# A nanobody against the helical face of a penicillinase repressor

The surface covered by the starting nanobody lay on a penicillinase repressor from Halobacteria. It was largely helical, mixed hydrophobic and polar side chains, and brought together the N-terminal region, a middle helix and a stretch near the C-terminus. Every structure and binding outcome described here was computed rather than measured.

Target sequence: MTMRDQIWNAALEQLVAKGKFKAAEVMDELDLSERQRQTVRRTLRQLEEQGWLSRESKQSGIWRLGKKGRMLLNVSEDTIDESRE

Starting nanobody: QVQLQESGGGLVQAGGSLRLSCAASGSTFIILYTGWYRQAPGKEREFVAGINYNGGTNYADSVKGRFTISRDNDTVYLQMNSLKPEDTAVYYCAALVPAFSSPLGLTTYWGQGTQVTVSS

Backbone model:
Amino acid sequence: MTMRDQIWNAALEQLVAKGKFKAAEVMDELDLSERQRQTVRRTLRQLEEQGWLSRESKQSGIWRLGKKGRMLLNVSEDTIDESRE
Amino acid sequence: QVQLQESGGGLVQAGGSLRLSCAASGSTFIILYTGWYRQAPGKEREFVAGINYNGGTNYADSVKGRFTISRDNDTVYLQMNSLKPEDTAVYYCAALVPAFSSPLGLTTYWGQGTQVTVSS
Repeated sequence: MTMRDQIWNAALEQLVAKGKFKAAEVMDELDLSERQRQTVRRTLRQLEEQGWLSRESKQSGIWRLGKKGRMLLNVSEDTIDESRE
Repeated sequence: QVQLQESGGGLVQAGGSLRLSCAASGSTFIILYTGWYRQAPGKEREFVAGINYNGGTNYADSVKGRFTISRDNDTVYLQMNSLKPEDTAVYYCAALVPAFSSPLGLTTYWGQGTQVTVSS
């Protein structure tokens, strides 16, 4: 399990519980230190570029589900079949 | 790596009941959706029941009113009442979890299945 998988999982946990998160909350949940902050920020930006996360602006510290992520949380029996690859 | 283990299958007479369990173990990933599927010999696998991360449930029309899906921590249950010979199949559980490298941001883990046989 990679650190990026852990970051994505922690982000989803925060999103399903609260609908939003800050990078610091993901770092706290994963017990990460400041030296790993750039990896966390890079991973969140990659998820944003892919449509999983969004922010109101690039200056915002508050992350939410992006368009693709909101579609994901409407998962169903058909979603399971499509994700098997 | 999540591993799923089904249990609770067996032989039961028509009209009877069985309770299937799907226990998840391994990594501490959030499970966004758990579904039960079944496959009878010579047939395509079909959806039976599912439960999402916030507790919402859905059912195939053929089992509505007879089957109930529920979750307790890392274990998902399927209570099957008023069983019919047509319910005879191998029952599988499947779980959707986050996967950063997956094109969908998710991947599916499957159990190995448990046989349910309903005799008349």

Residues are numbered sequentially along each chain, without an antibody numbering scheme. Each candidate made replacements in the incumbent, the best nanobody up to that point.

## CDR1 and CDR3 against the helices

L32->R/L106->N changed a CDR1 leucine that grazed target L12, L72, L73 and V75, and a CDR3 leucine that rested on target L72. Compared with the starting design, the pair was predicted to reduce affinity. The candidate could not be placed reliably on the target. Polar side chains may have suited this hydrophobic patch poorly, though neither replacement could be blamed alone.

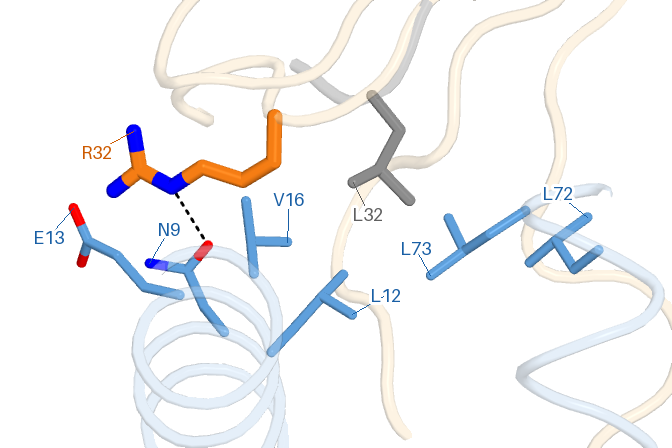
L32->R near target L12, L72 and L73, with the old side chain gray, the new one orange and target residues blue. Each close-up shows one of several predicted models, with close polar atoms joined by dashes; the text counts only contacts that most of the models share.

I30->T altered a CDR1 residue that lay against target E13 and V16 and made a backbone hydrogen bond to target N9. Its modelled binding was weaker than the incumbent's. No dependable pose emerged. Threonine keeps isoleucine's branching but is smaller and more polar, so the site probably needed the nonpolar bulk.

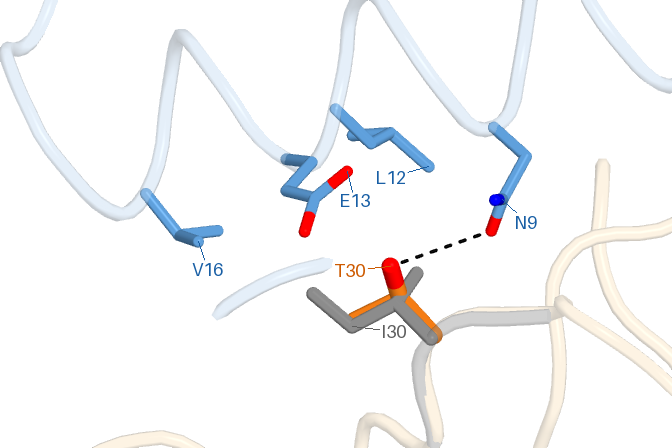
I30->T beside target N9, L12, E13 and V16.

T28->K/L106->T replaced a CDR1 threonine that brushed target N9 and E13, along with the leucine on target L72. The prediction came out better, and this candidate became the incumbent. Binder K28 only skimmed target N9, while T106 kept the contact with target L72. These contacts did not explain the gain, and neither replacement was tested alone.

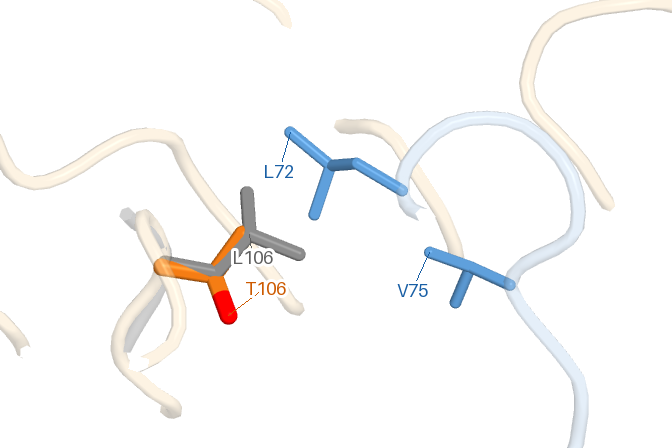
L106->T beside target L72 and V75.

T107->Y enlarged a CDR3 residue that had no lasting contact with the target. Predicted affinity was about level, and the incumbent stayed. The tyrosine found no steady partner either, which probably explained the indifference.

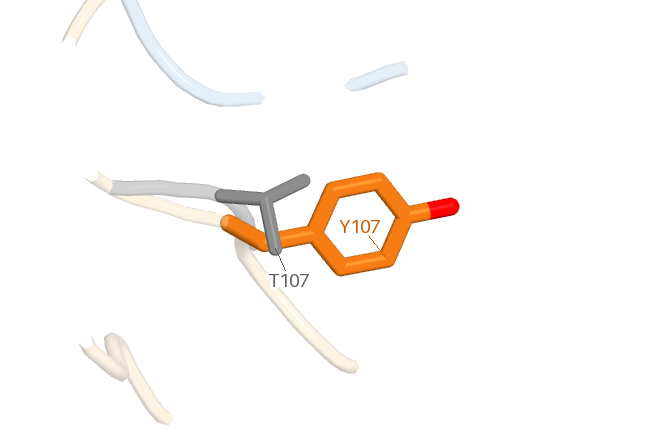
T107->Y, with no target residue near enough to draw.

P98->L removed the CDR3 proline that sat against target W8, N9 and L12. Relative to the incumbent, it was predicted to reduce affinity sharply. No reliable pose was found. Leucine is also hydrophobic, so proline's compact ring or its restraint on the loop may have been what mattered.

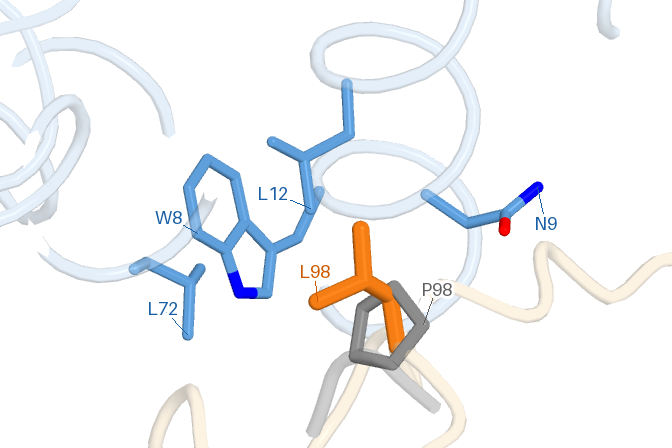
P98->L laid onto the earlier design's pose, near target W8, N9, L12 and L72.

P98->W put a large aromatic in place of the same proline on target W8, N9 and L12. Computed binding was far weaker than the incumbent's. The complex could not be modelled with confidence, plausibly because tryptophan was too large to lie so close to the helix.

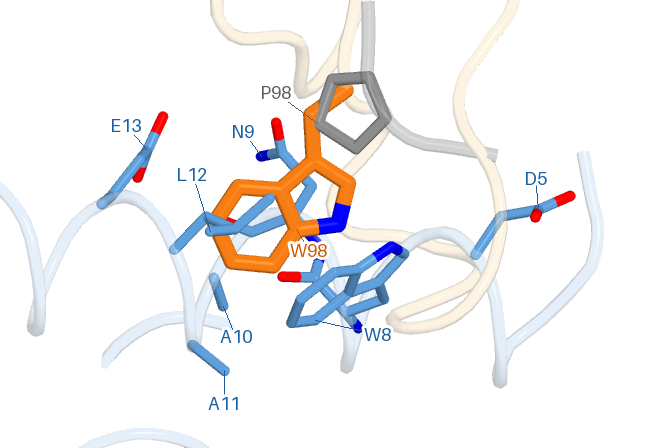
P98->W laid onto the earlier design's pose, near target D5, W8, N9 and L12.

## The two ends of the target chain

S27->Y changed a CDR1 serine that had no persistent target contact. The prediction was far better, and the replacement was carried forward. Binder Y27 lay against target M1 and Q6, suggesting that its ring reached surface that the short serine had left uncovered.

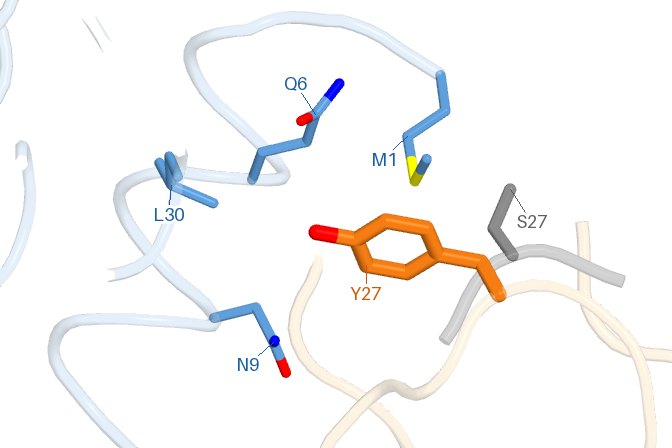
S27->Y with target M1, Q6, N9 and L30.

T108->D put an acid in place of a CDR3 threonine that leaned on target I80. The result was a large predicted loss of affinity. The aspartate hydrogen-bonded to target S83 but gave up the I80 contact. That bond probably could not repay the lost packing and the cost of partly burying a charge.

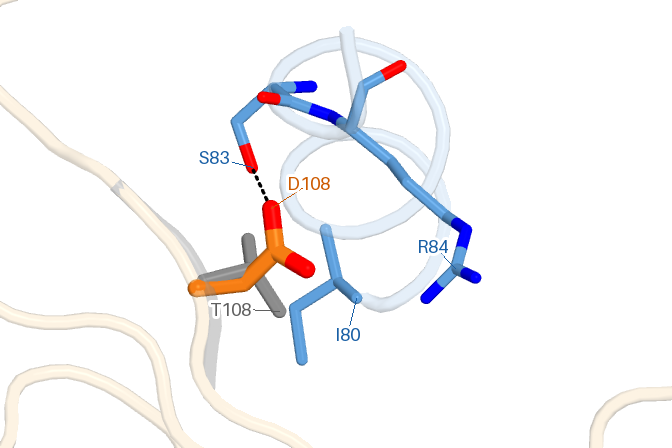
T108->D beside target I80, S83 and R84.

## CDR3 and the surface around target W8

A99->I enlarged a CDR3 alanine in light contact with target D5 and W8. Against the incumbent, it was predicted to lower affinity greatly. Isoleucine touched the same residues just as lightly, and binder P98 gained a backbone hydrogen bond to target N9. The contacts left the loss unexplained, although a branched side chain might have strained the loop.

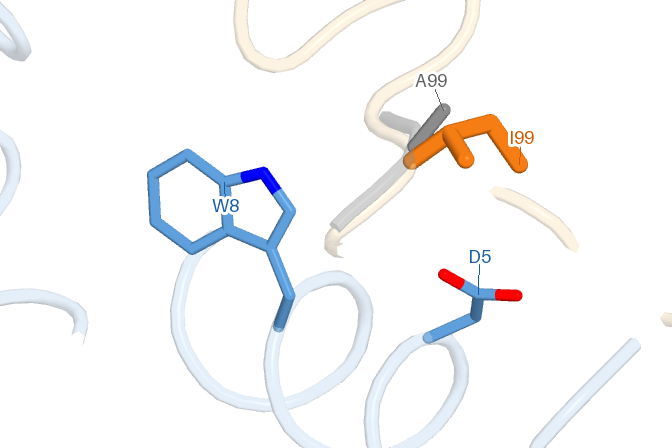
A99->I beside target D5 and W8.

I30->Y/P98->Y changed both the isoleucine that engaged target N9, L12, E13 and V16 and the proline on target W8, N9 and L12. Modelled binding was much weaker than the incumbent's. The candidate had no trustworthy pose. The rings may have crowded the helix, but their effects could not be separated.

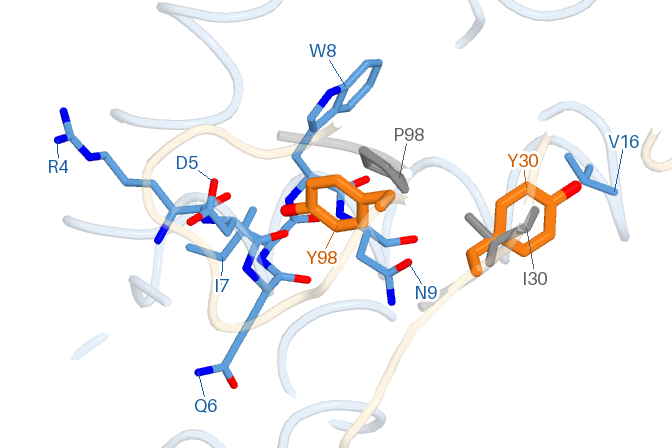
I30->Y/P98->Y laid onto the earlier design's pose, near target D5, W8, N9 and V16.

F100->I replaced the CDR3 phenylalanine nestled among target R4, D5, T43, Q46 and L47, with a backbone hydrogen bond to D5. The computed verdict was far worse. Isoleucine kept that bond and most of the neighbours, losing target T43 and adding W8. Elsewhere, binder N54 gained a hydrogen bond to the backbone of target L73, and binder I30 lost target E13. The longer, flat ring probably filled the space between the helices more completely.

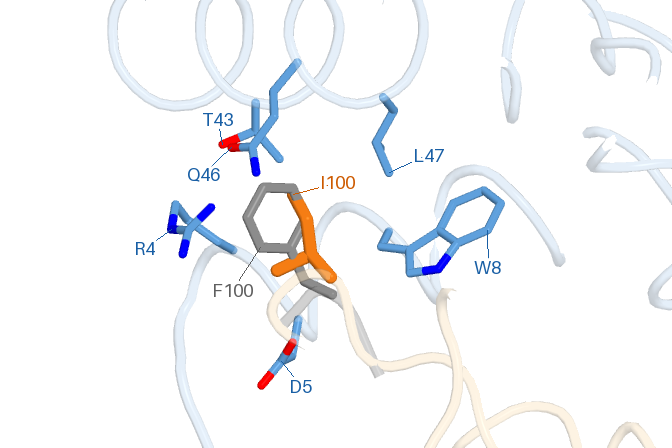
F100->I among target R4, D5, W8, T43, Q46 and L47.

P103->Y exchanged a CDR3 proline that only grazed target W52 and K68. Predicted affinity was roughly unchanged, so the replacement was not kept. Tyrosine made the same glancing contacts, consistent with a position at the margin of the interface.

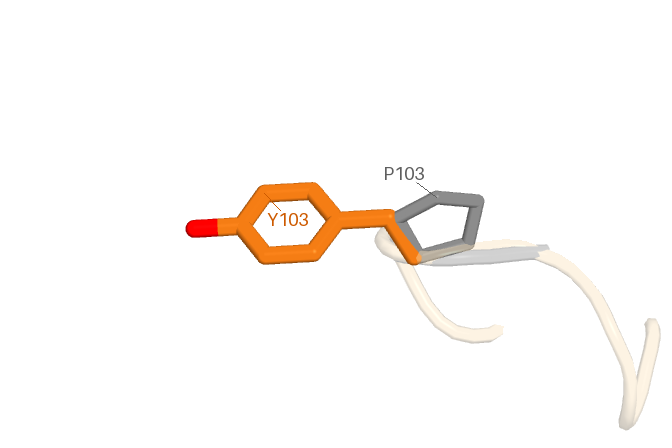
P103->Y, with no target residue close enough to be shown.

L32->V/P98->E shortened a leucine that by then rested on target L72, and replaced the proline on target W8, N9 and L12. Compared with the incumbent, the pair was expected to reduce affinity severely. No convincing pose resulted. A charge against this largely nonpolar spot was a plausible cause, as was loss of the proline itself, but the valine may have contributed.

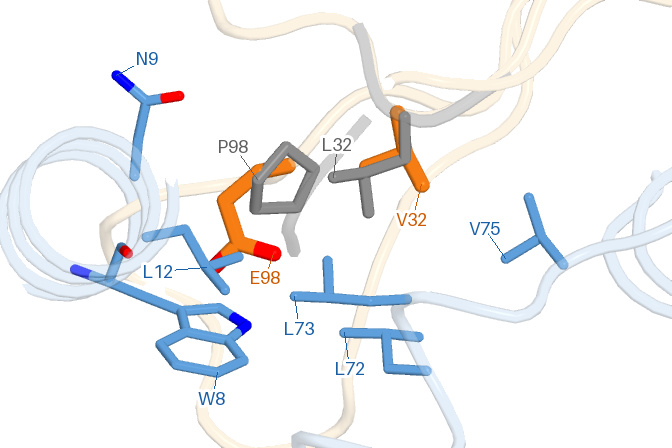
L32->V/P98->E laid onto the earlier design's pose, near target W8, N9, L12 and L72.

## The C-terminal stretch and the adjoining helical face

Y33->L replaced a CDR1 tyrosine spread across target V75, S76, E77 and I80. Predicted binding was far weaker than the incumbent's. Leucine kept all of these but E77, while binder Y27 lost target Q6 and binder I30 lost target L12. The tyrosine may therefore have helped seat the whole loop.

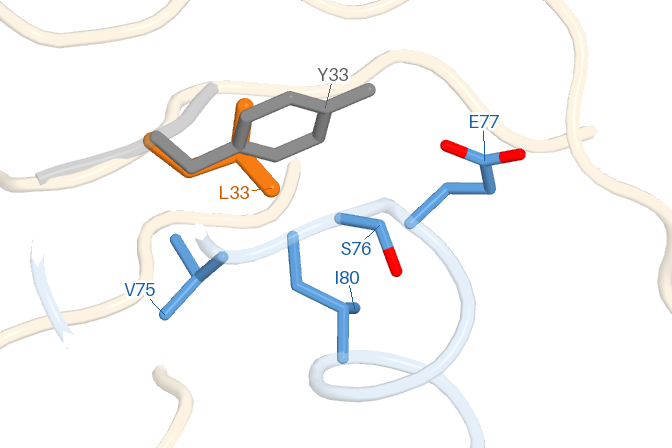
Y33->L beside target V75, S76, E77 and I80.

Y53->H changed the CDR2 tyrosine that bridged target V16 and L73. The prediction was much worse. Histidine kept both contacts and hydrogen-bonded to the backbone of target L73. Binder F100 picked up target W8, while binder T108 lost target I80. These shifts gave no clear explanation, though a smaller, more polar ring may have covered the hydrophobic pair less well.

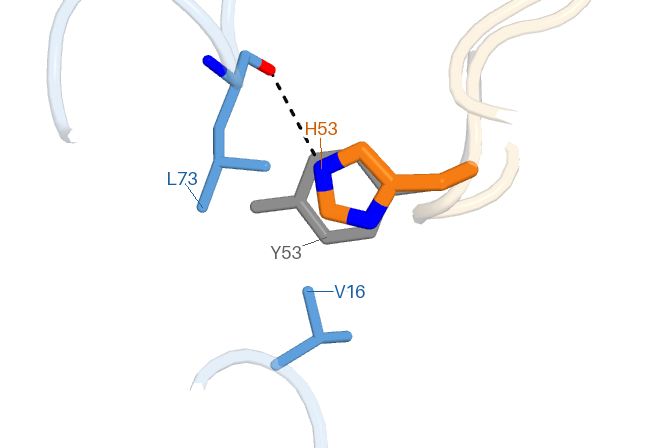
Y53->H beside target V16 and L73.

Y53->D put a short acid in place of the same ring on target V16 and L73. It brought a steep loss in computed affinity. Aspartate scarcely reached target V16 and no longer met L73. As with histidine, the patch appeared to prefer a larger, less polar partner.

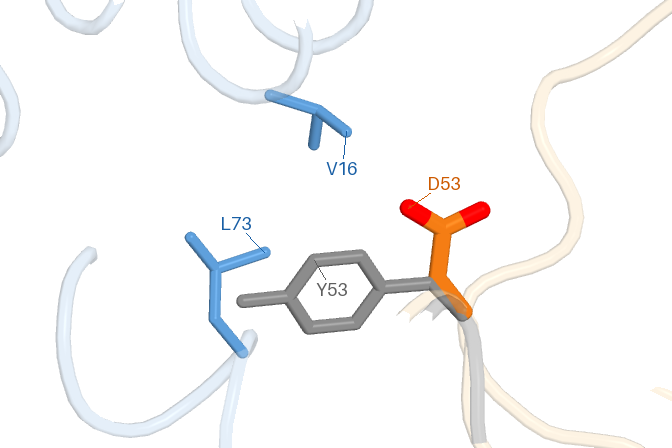
Y53->D beside target V16 and L73.

L96->E introduced a charge where a CDR3 leucine lay against target V75, T79 and I80. Compared with the incumbent, it was predicted to enhance affinity, and it was carried forward. Glutamate made no steady target contact. Binder Y33 also lost target E77 and I80, and binder Y37 lost target I80. Lost contacts did not account for a gain, though they suggested that close packing on this stretch was dispensable.

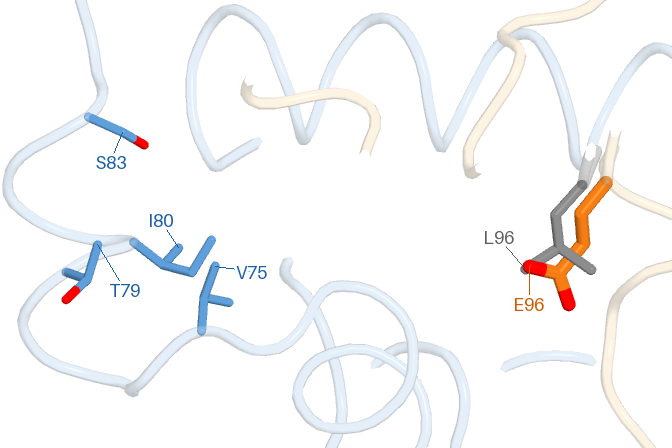
L96->E with target V75, T79, I80 and S83.

P98->I placed a branched hydrophobic residue where proline met target W8, N9 and L12. Its modelled binding was far weaker than that of the new incumbent. No pose could be trusted. As with leucine and tryptophan, hydrophobicity apparently could not substitute for proline's shape and rigidity.

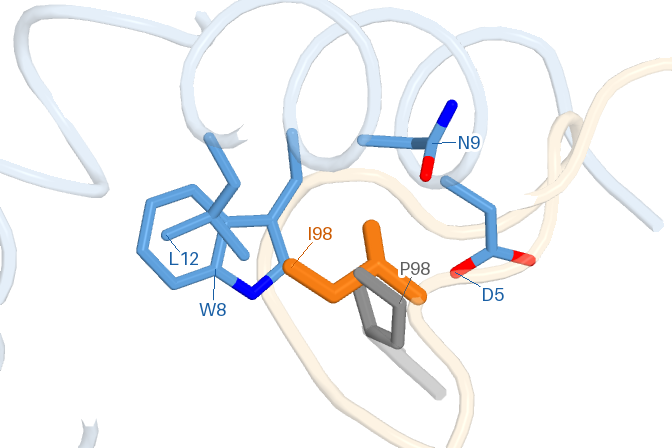
P98->I laid onto the earlier design's pose, near target D5, W8, N9 and L12.

## The interface as a whole

The best design carried S27->Y/T28->K/L96->E/L106->T. It was predicted to bind far better than the starting nanobody, and its interface was modelled with confidence.

Final nanobody: QVQLQESGGGLVQAGGSLRLSCAASGYKFIILYTGWYRQAPGKEREFVAGINYNGGTNYADSVKGRFTISRDNDTVYLQMNSLKPEDTAVYYCAAEVPAFSSPLGTTTYWGQGTQVTVSS

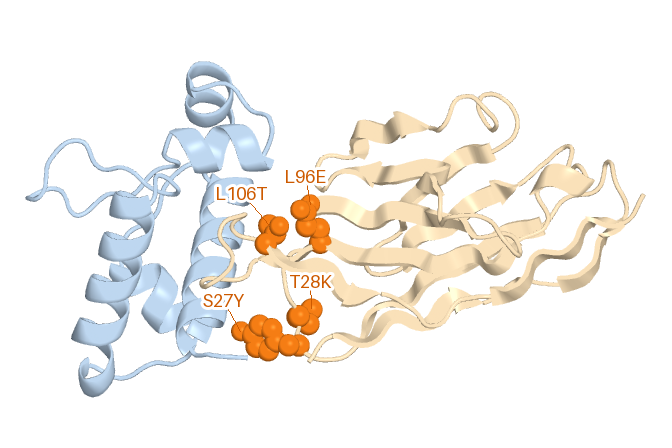
The final complex, with the target pale blue, the binder pale orange and the side chains that differ from the start as orange spheres.

The predictions favored a binder centred on the target's N-terminal helix. In CDR3, that meant proline at 98 against target W8, N9 and L12, a small residue at 99, and phenylalanine at 100 reaching target T43, Q46 and L47. Backbone hydrogen bonds tied binder I30, F100 and G105 to target N9, D5 and W8, respectively.

In CDR1 and CDR2, they favored tyrosine at 27 over target M1 and Q6, isoleucine at 30 against target E13 and V16, and tyrosine at 53 across target V16 and L73. Binder L32 and T106 covered target L72. Glutamate was preferred to leucine at 96 for unclear reasons. Binder Y33 and T108 were worth keeping when tested, although neither made steady contact in the final model, and tyrosine at 103 or 107 made little difference.

The changes to avoid, by these predictions, were replacing binder P98, adding bulk at 99, putting an acid at 108, and trading I30 or the rings at 33, 53 and 100 for smaller or more polar side chains.